Biochemist: The target is an AraC family transcriptional regulator from Eubacteriales, or possibly one domain of it.

Its sequence is: MQHLYERVAYLKGLAEGLGINEEKKEGKLLTHIIDVLEDMADAIVELDEQQQELSEYIESVDEDLADVEDELYEDDLDDEDVQYLEIDCPTCGEEVAVDEDLLYNEDVDIICPSCKEVVIASHDDCCDEDCCCHDDDCEDKE

The starting 79-residue minibinder is: SPPSAEELAKQARKLELLREAELILANSMELFIRILEAHRRLGAGESPYAREEIRMYTEAFARNVDLMIEIIEKLAALQ

Structure prediction before any mutation:
């Protein structure tokens, strides 16, 4: 675009500096041709400027939309779309829908709603029962 | 007083250059229309090629401005 503006400005300056004679029919015609070219070039430059401004606005909207999407997906939107994983209960074999956020939460046991057995145990609670290894039944029979 | 053969040749060359200028204008008007249409399609999201068309037609328009500069220089040399 700057190319076009500069070329038209040079064309106008050249025509003026070389003394195109507007008193003659040929000079009047040439002046009109140059004026029309300038008008069209100005319109082209203006359209490009309008397009540039629109593109910058769209980029700003796209950035705002990406921020909203990150906030939604960070909160649970993808997790809610996929937050119910189907896993088979190891005890009864029934399909259990499990919240994906609960799978990543080490403080929560996942219990089968049908047989009430633990499907996924909280790993950090191994000392919850005082580790029954000190009971008489925890002998080294095995 | 009648014009010399040299003056008649200059007038013929001037008329040829003026005819070339008119053809450049006509082609430039067509390119301008195509640029306007491509901008409309780009704004409407109707064509993946509209940005490239705008660039190509604008370059062709700028080349026509260069050709007009050459015509002005040639006309000045005839004076």
């Amino acid at each position: 675009m700057q190319h076009l503006y500069e070329r038209v400005a040079y064309l106008k300056g050249l025509a003026e500096g070389l003394g195109i004679n507007e008193e003659k029919k040929e000079g009047k015609l040439l002046t009109h041709i140059i004026d029309v070219l300038e008008d069209m070039a100005d319109a082209i430059v203006e359209l490009d400027e309008q397009q540039q401004e629109l593109s910058e606005y769209i980029e700003s909207v796209d950035e705002d939309l990406a921020d909203v999407e990150d906030e939604l997906y960070e909160d649970d939107l993808d997790d809610e779309d996929v937050q119910y994983l189907e896993i088979d209960c190891p005890t009864c074999g029934e399909e259990v829908a499990v919240d994906e956020d609960l799978l990543y939460n080490e403080d929560v046991d996942i219990i089968c709603p049908s047989c009430k057995e633990v499907v996924i145990a909280s790993h950090d609670d191994c000392c919850d029962e005082d580790c029954c290894c000190h009971d008489d039944d925890c002998e080294d029979k095995e | 007083s009648p014009p010399s053969a040299e003056e008649l040749a200059k007038q013929a060359r001037k008329l040829e250059l003026l005819r070339e200028a008119e053809l450049i204008l006509a082609n430039s008007m067509e390119l301008f229309i195509r640029i306007l249409e491509a901008h409309r399609r780009l704004g409407a999201g109707e064509s993946p090629y509209a940005r490239e068309e705008i660039r190509m037609y604008t370059e062709a328009f700028a080349r026509n401005v260069d050709l007009m500069i050459e015509i002005i220089e040639k006309l000045a040399a005839l004076q």

What is the site like?

Structural biologist: It is a mostly helical, hydrophobic surface with polar edges, and two binder helices lie against it. Every structure and binding outcome here is a computer prediction, not a measurement.

Biochemist: What does F61V do? Binder Phe61, in helix 2, touches target Leu4, Met40, Ala41 and Ile44.

Structural biologist: The variant underperforms in silico against the parent sequence, meaning the best design so far, and is dropped. No reliable pose emerges, but valine is probably too small to span those residues.

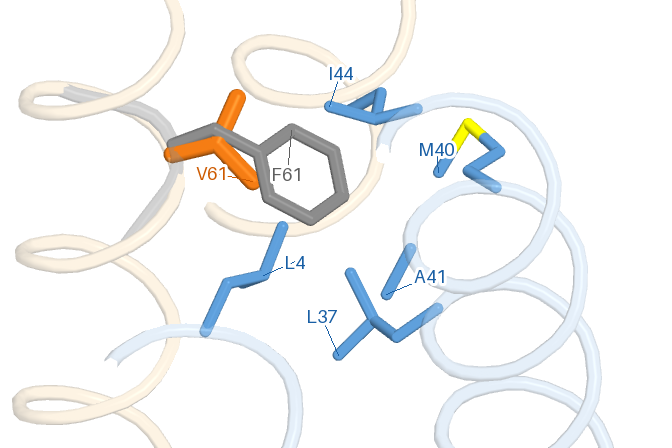
F61V overlaid on the parent's pose, with the old side chain gray, the new one orange, and target Leu4, Leu37, Met40, Ala41 and Ile44 blue. In every panel, a dashed line is a polar contact in that particular model; the text counts only contacts that most of the models share.

Biochemist: And L42N with V65R? Binder Leu42 meets target Gln51, and Val65 meets target Arg7, Val8 and Leu11.

Structural biologist: The pair underperforms, gives no dependable pose and is discarded. Arginine might crowd the site or repel Arg7, though the loss of Leu42 could also matter.

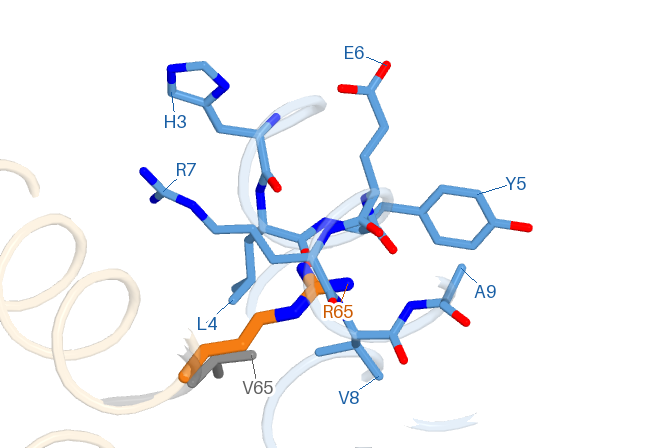
V65R overlaid on the parent's pose, beside target His3 through Ala9.

Biochemist: What about I72V, where the isoleucine lies against target Leu14 and Leu30?

Structural biologist: It outperforms the parent in silico and is carried forward. Valine keeps Leu14 and trades Leu30 for target Ala15, so its shape may settle more easily against that helix.

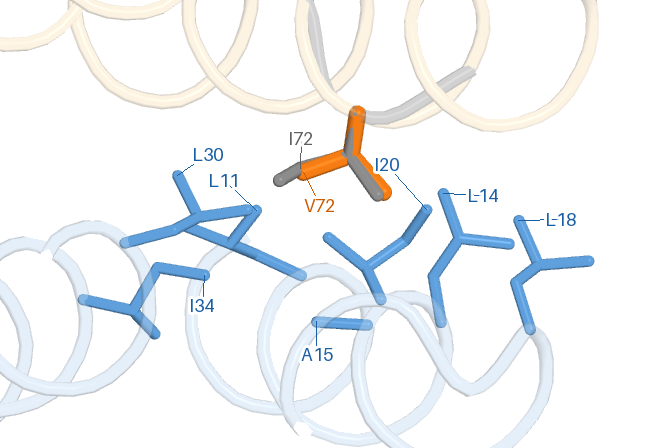
I72V among target Leu14, Ala15, Leu30 and their neighbors.

Biochemist: H39N changes a helix 1 histidine resting on target Leu47. What happens?

Structural biologist: Predicted binding is about the same, so His39 stays. Asparagine also reaches Leu47, suggesting that this contact needs no ring.

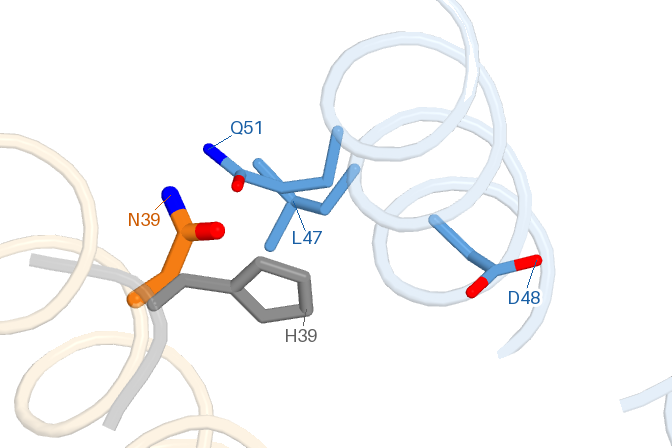
H39N with target Leu47, Asp48 and Gln51.

Biochemist: And R51N? Binder Arg51 hydrogen-bonds to target Ser55.

Structural biologist: The variant roughly matches the parent, which is kept. Asparagine finds no lasting contact, so that hydrogen bond seems dispensable.

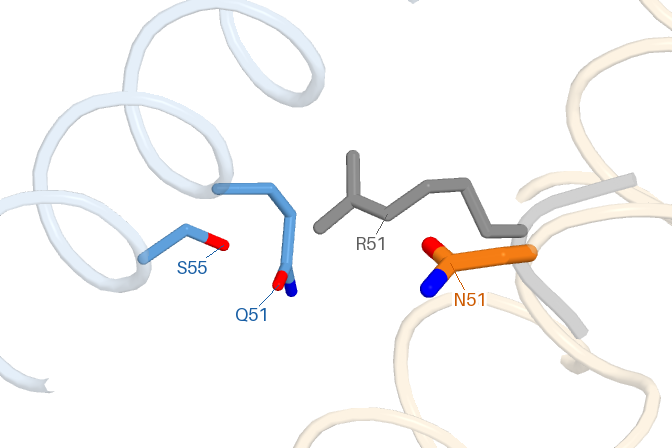
R51N with target Gln51 and Ser55.

Biochemist: How about L15H with E22L? Binder Leu15 grazes target Glu26, while Glu22 grazes target Leu29 and Ile33.

Structural biologist: Together they outperform in silico, and both enter the parent sequence. His15 lies against Glu26 and hydrogen-bonds to it, and Leu22 meets Ile33. Target Leu37 also shifts from binder Leu25 to Phe61 and Val65. A donor facing a carboxylate and a leucine facing a nonpolar patch could each help, so neither gets sole credit.

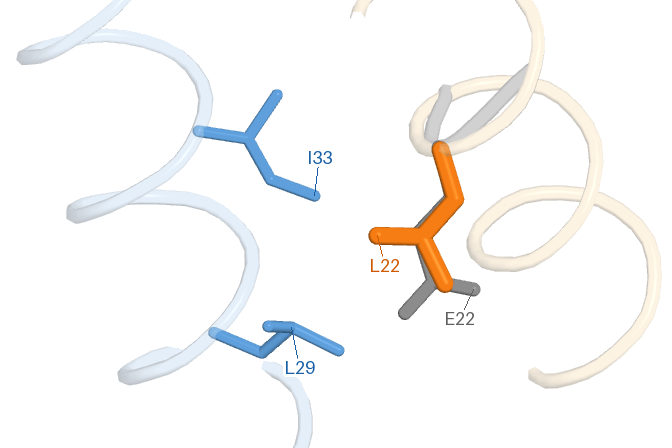
E22L with target Leu29 and Ile33.

Biochemist: Binder Met29 touches target Met40. What comes of M29Y?

Structural biologist: Little changes in silico, and methionine remains. Tyrosine contacts the same residue, apparently offering an equivalent surface.

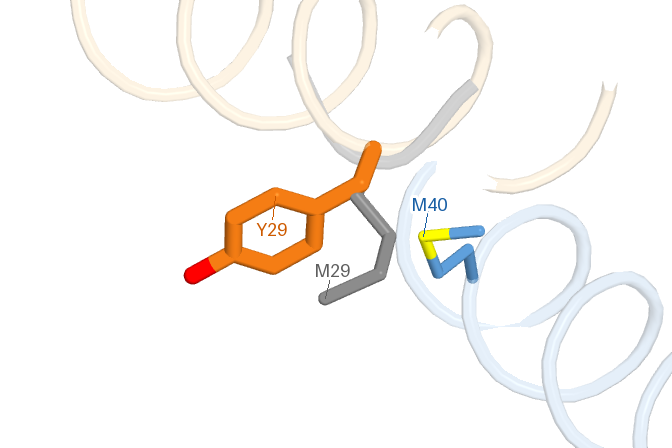
M29Y beside target Met40.

Biochemist: And V72L? The valine now contacts target Leu14, Ala15 and Ile20.

Structural biologist: It comes out about level, so Val72 stays. Leucine adds target Leu11, Leu30 and Ile34 but gives up Ile20, and binder Glu73 loses Leu14. The gains and losses may cancel.

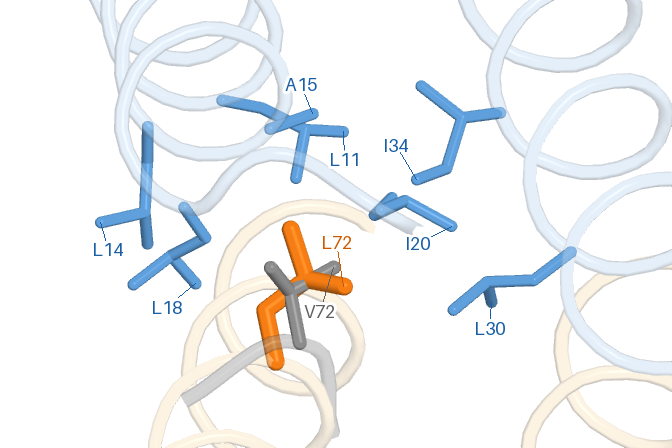
V72L among target Leu11, Leu14, Ala15, Ile20, Leu30 and Ile34.

Biochemist: What about L75F, where the leucine only brushes target Leu30?

Structural biologist: This variant outperforms in silico and becomes the parent sequence. Near the end of helix 2, the ring reaches target Ile20, Glu26, Gly27 and Leu30, probably filling space that leucine leaves open. Binder Leu18, Ala21 and Val72 also pick up target Leu29, Ile33 and Ile34, respectively.

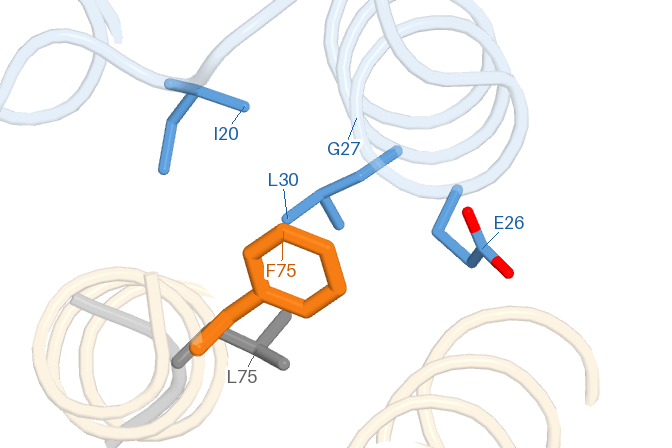
L75F with target Ile20, Glu26, Gly27 and Leu30.

Biochemist: How does V72L fare in this background, with valine touching target Leu14, Ala15, Ile20 and Ile34?

Structural biologist: It makes no real predicted difference and is not kept. Leucine holds those contacts and adds target Leu18, while binder Met68 loses target Leu11. Since leucine is as large as isoleucine, valine's earlier advantage probably reflects shape more than size.

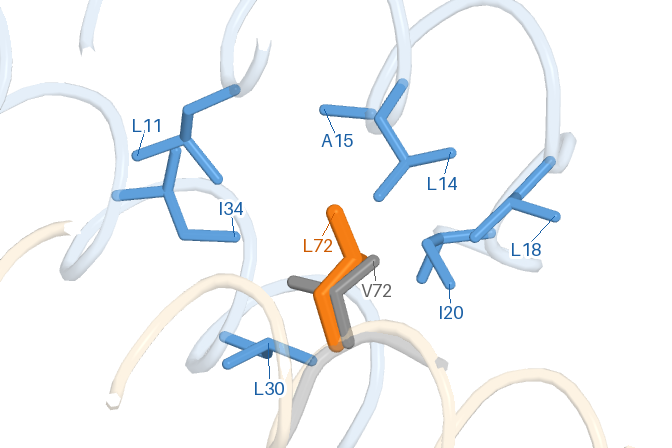
V72L among target Leu14, Ala15, Leu18, Ile20 and Ile34.

Biochemist: The binder's own Leu18 sits against target Glu26, Leu29 and Leu30. What does L18R do?

Structural biologist: It underperforms by a wide margin in silico, so leucine stays. Arginine keeps Glu26 and Leu29 but loses Leu30, and binder Gln11 and His15 both lose their hydrogen bonds to Glu26. Despite its complementary charge, it seems to disrupt both the nonpolar packing and the polar contacts nearby.

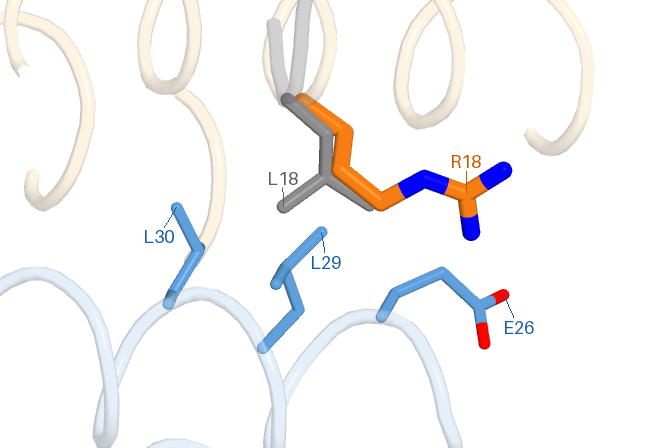
L18R with target Glu26, Leu29 and Leu30.

Biochemist: And I35E with A62V? Binder Ile35 touches target Ile44, and Ala62 hardly reaches target His3 and Leu4.

Structural biologist: The pair performs much like the parent, and neither is retained. Glu35 still meets Ile44, and Val62 makes fuller contact with His3 and Leu4. Both may be neutral, or one may offset the other.

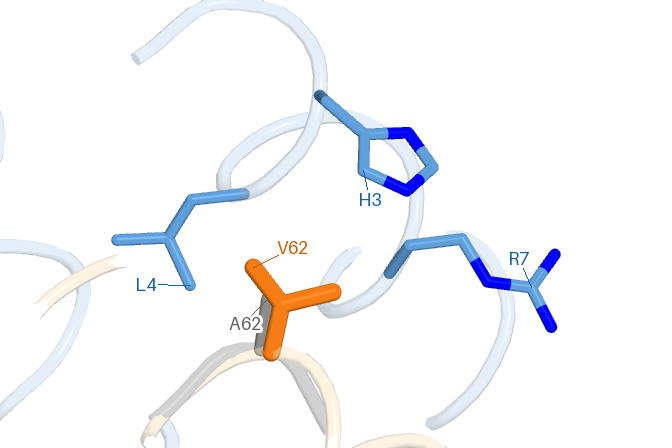
A62V with target His3, Leu4 and Arg7.

Biochemist: What of I71L, where the isoleucine skims target Leu30?

Structural biologist: Predicted binding holds steady, and Ile71 remains. Leucine engages Leu30, but binder Met68 and Val72 lose target Ile33 and Ile34, respectively, perhaps an even trade.

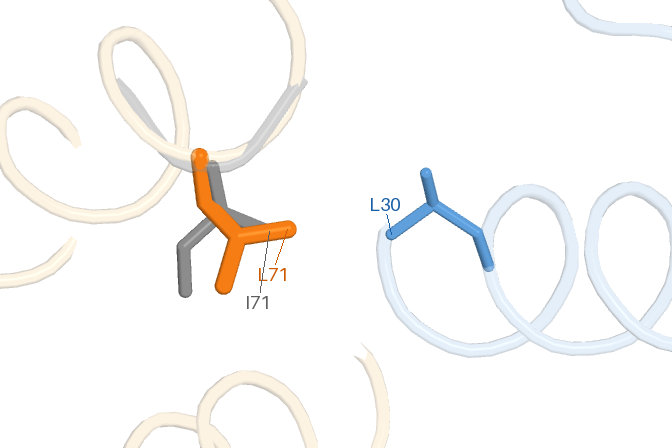
I71L beside target Leu30.

Biochemist: Binder Ser28 lightly touches target Leu37 and Met40. How does S28G compare?

Structural biologist: It is about even in silico, leaving the parent unchanged. Glycine only grazes Met40, and the serine side chain appears to contribute little.

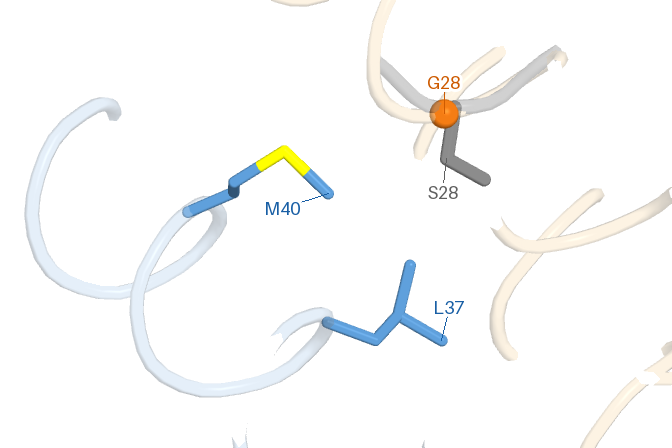
S28G with target Leu37 and Met40.

Biochemist: What about H39A with F75L? Binder His39 contacts target Leu47 and Gln51, and Phe75 covers target Ile20, Glu26, Gly27 and Leu30.

Structural biologist: That variant heavily underperforms in silico and is dropped. Ala39 keeps only Leu47, Leu75 keeps only Leu30, and the neighboring contacts that arrived with phenylalanine disappear. Given the result of L75F alone, losing Phe75 is a likely cause, though H39A may add to it.

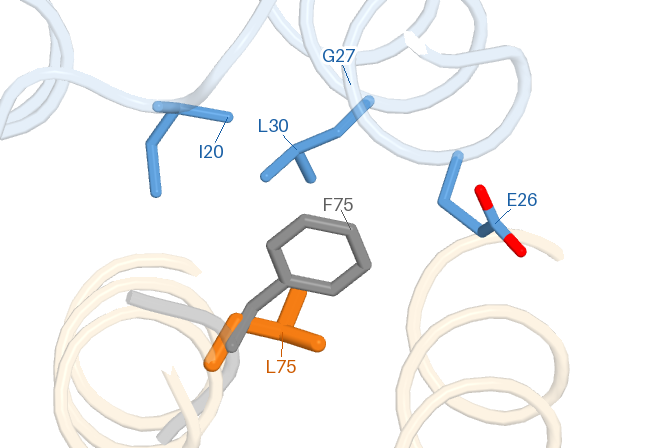
F75L with target Ile20, Glu26, Gly27 and Leu30.

Biochemist: And Q11R, where the glutamine hydrogen-bonds to target Glu26?

Structural biologist: The prediction scarcely moves, so Gln11 stays. Arginine makes only glancing contact with Glu26, which suggests this hydrogen bond is not essential by itself.

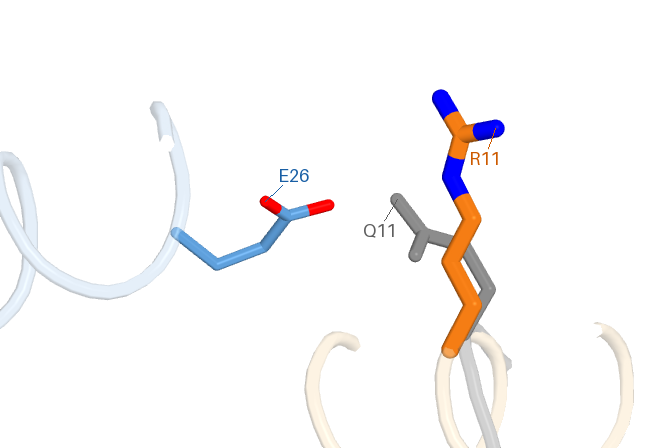
Q11R beside target Glu26.

Biochemist: What does M29Y do in the current parent, with the methionine still against target Met40?

Structural biologist: Again it is on a par in silico and is not adopted. Tyrosine keeps Met40, and binder Leu25 regains target Leu37 without evident benefit.

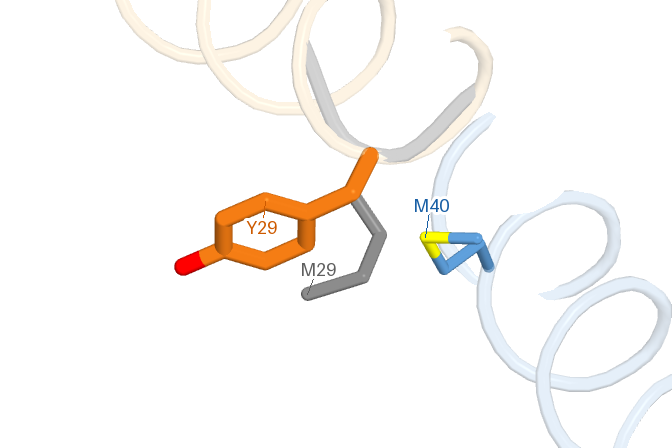
M29Y with target Met40.

Biochemist: Which design is best overall?

Structural biologist: The one carrying L15H, E22L, I72V and L75F. It far outperforms the start in silico, and its interface is predicted with confidence.

Its sequence is: SPPSAEELAKQARKHELLREALLILANSMELFIRILEAHRRLGAGESPYAREEIRMYTEAFARNVDLMIEIVEKFAALQ

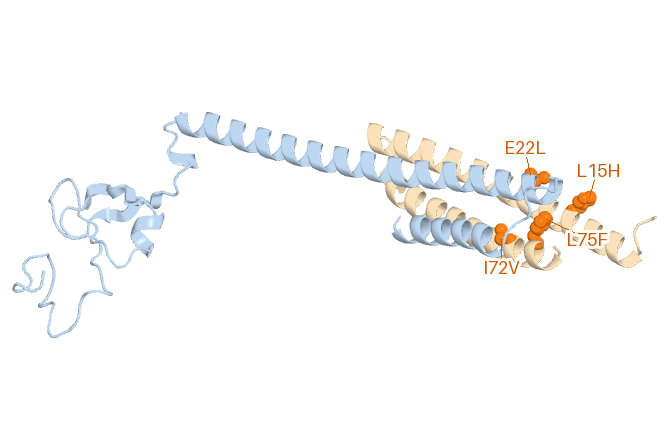
The final complex, with the target pale blue, the binder pale orange and the side chains that differ from the start as orange spheres.

Biochemist: So what does this target want from a binder?

Structural biologist: The predictions favor a continuous hydrophobic face across both helices. The clearest support is for binder Phe61 over target Leu4, Met40 and Ile44, Phe75 between target Ile20 and Leu30, and Leu18 against target Leu29 and Leu30. Binder position 72 suits valine or leucine. Binder Leu25, Phe32, Met68 and Ile69 fill out that face, although no variant tests them.

Histidine at binder position 15, facing target Glu26, and leucine at 22, facing target Ile33, are favored as a pair. Binder positions 11, 28, 29, 39 and 51 tolerate the single substitutions tried.

The predictions argue against shrinking Phe61 or Phe75, putting arginine at 18, or combining Asn42 with Arg65. Added contacts alone do not ensure better predicted binding, especially when neighboring residues lose theirs.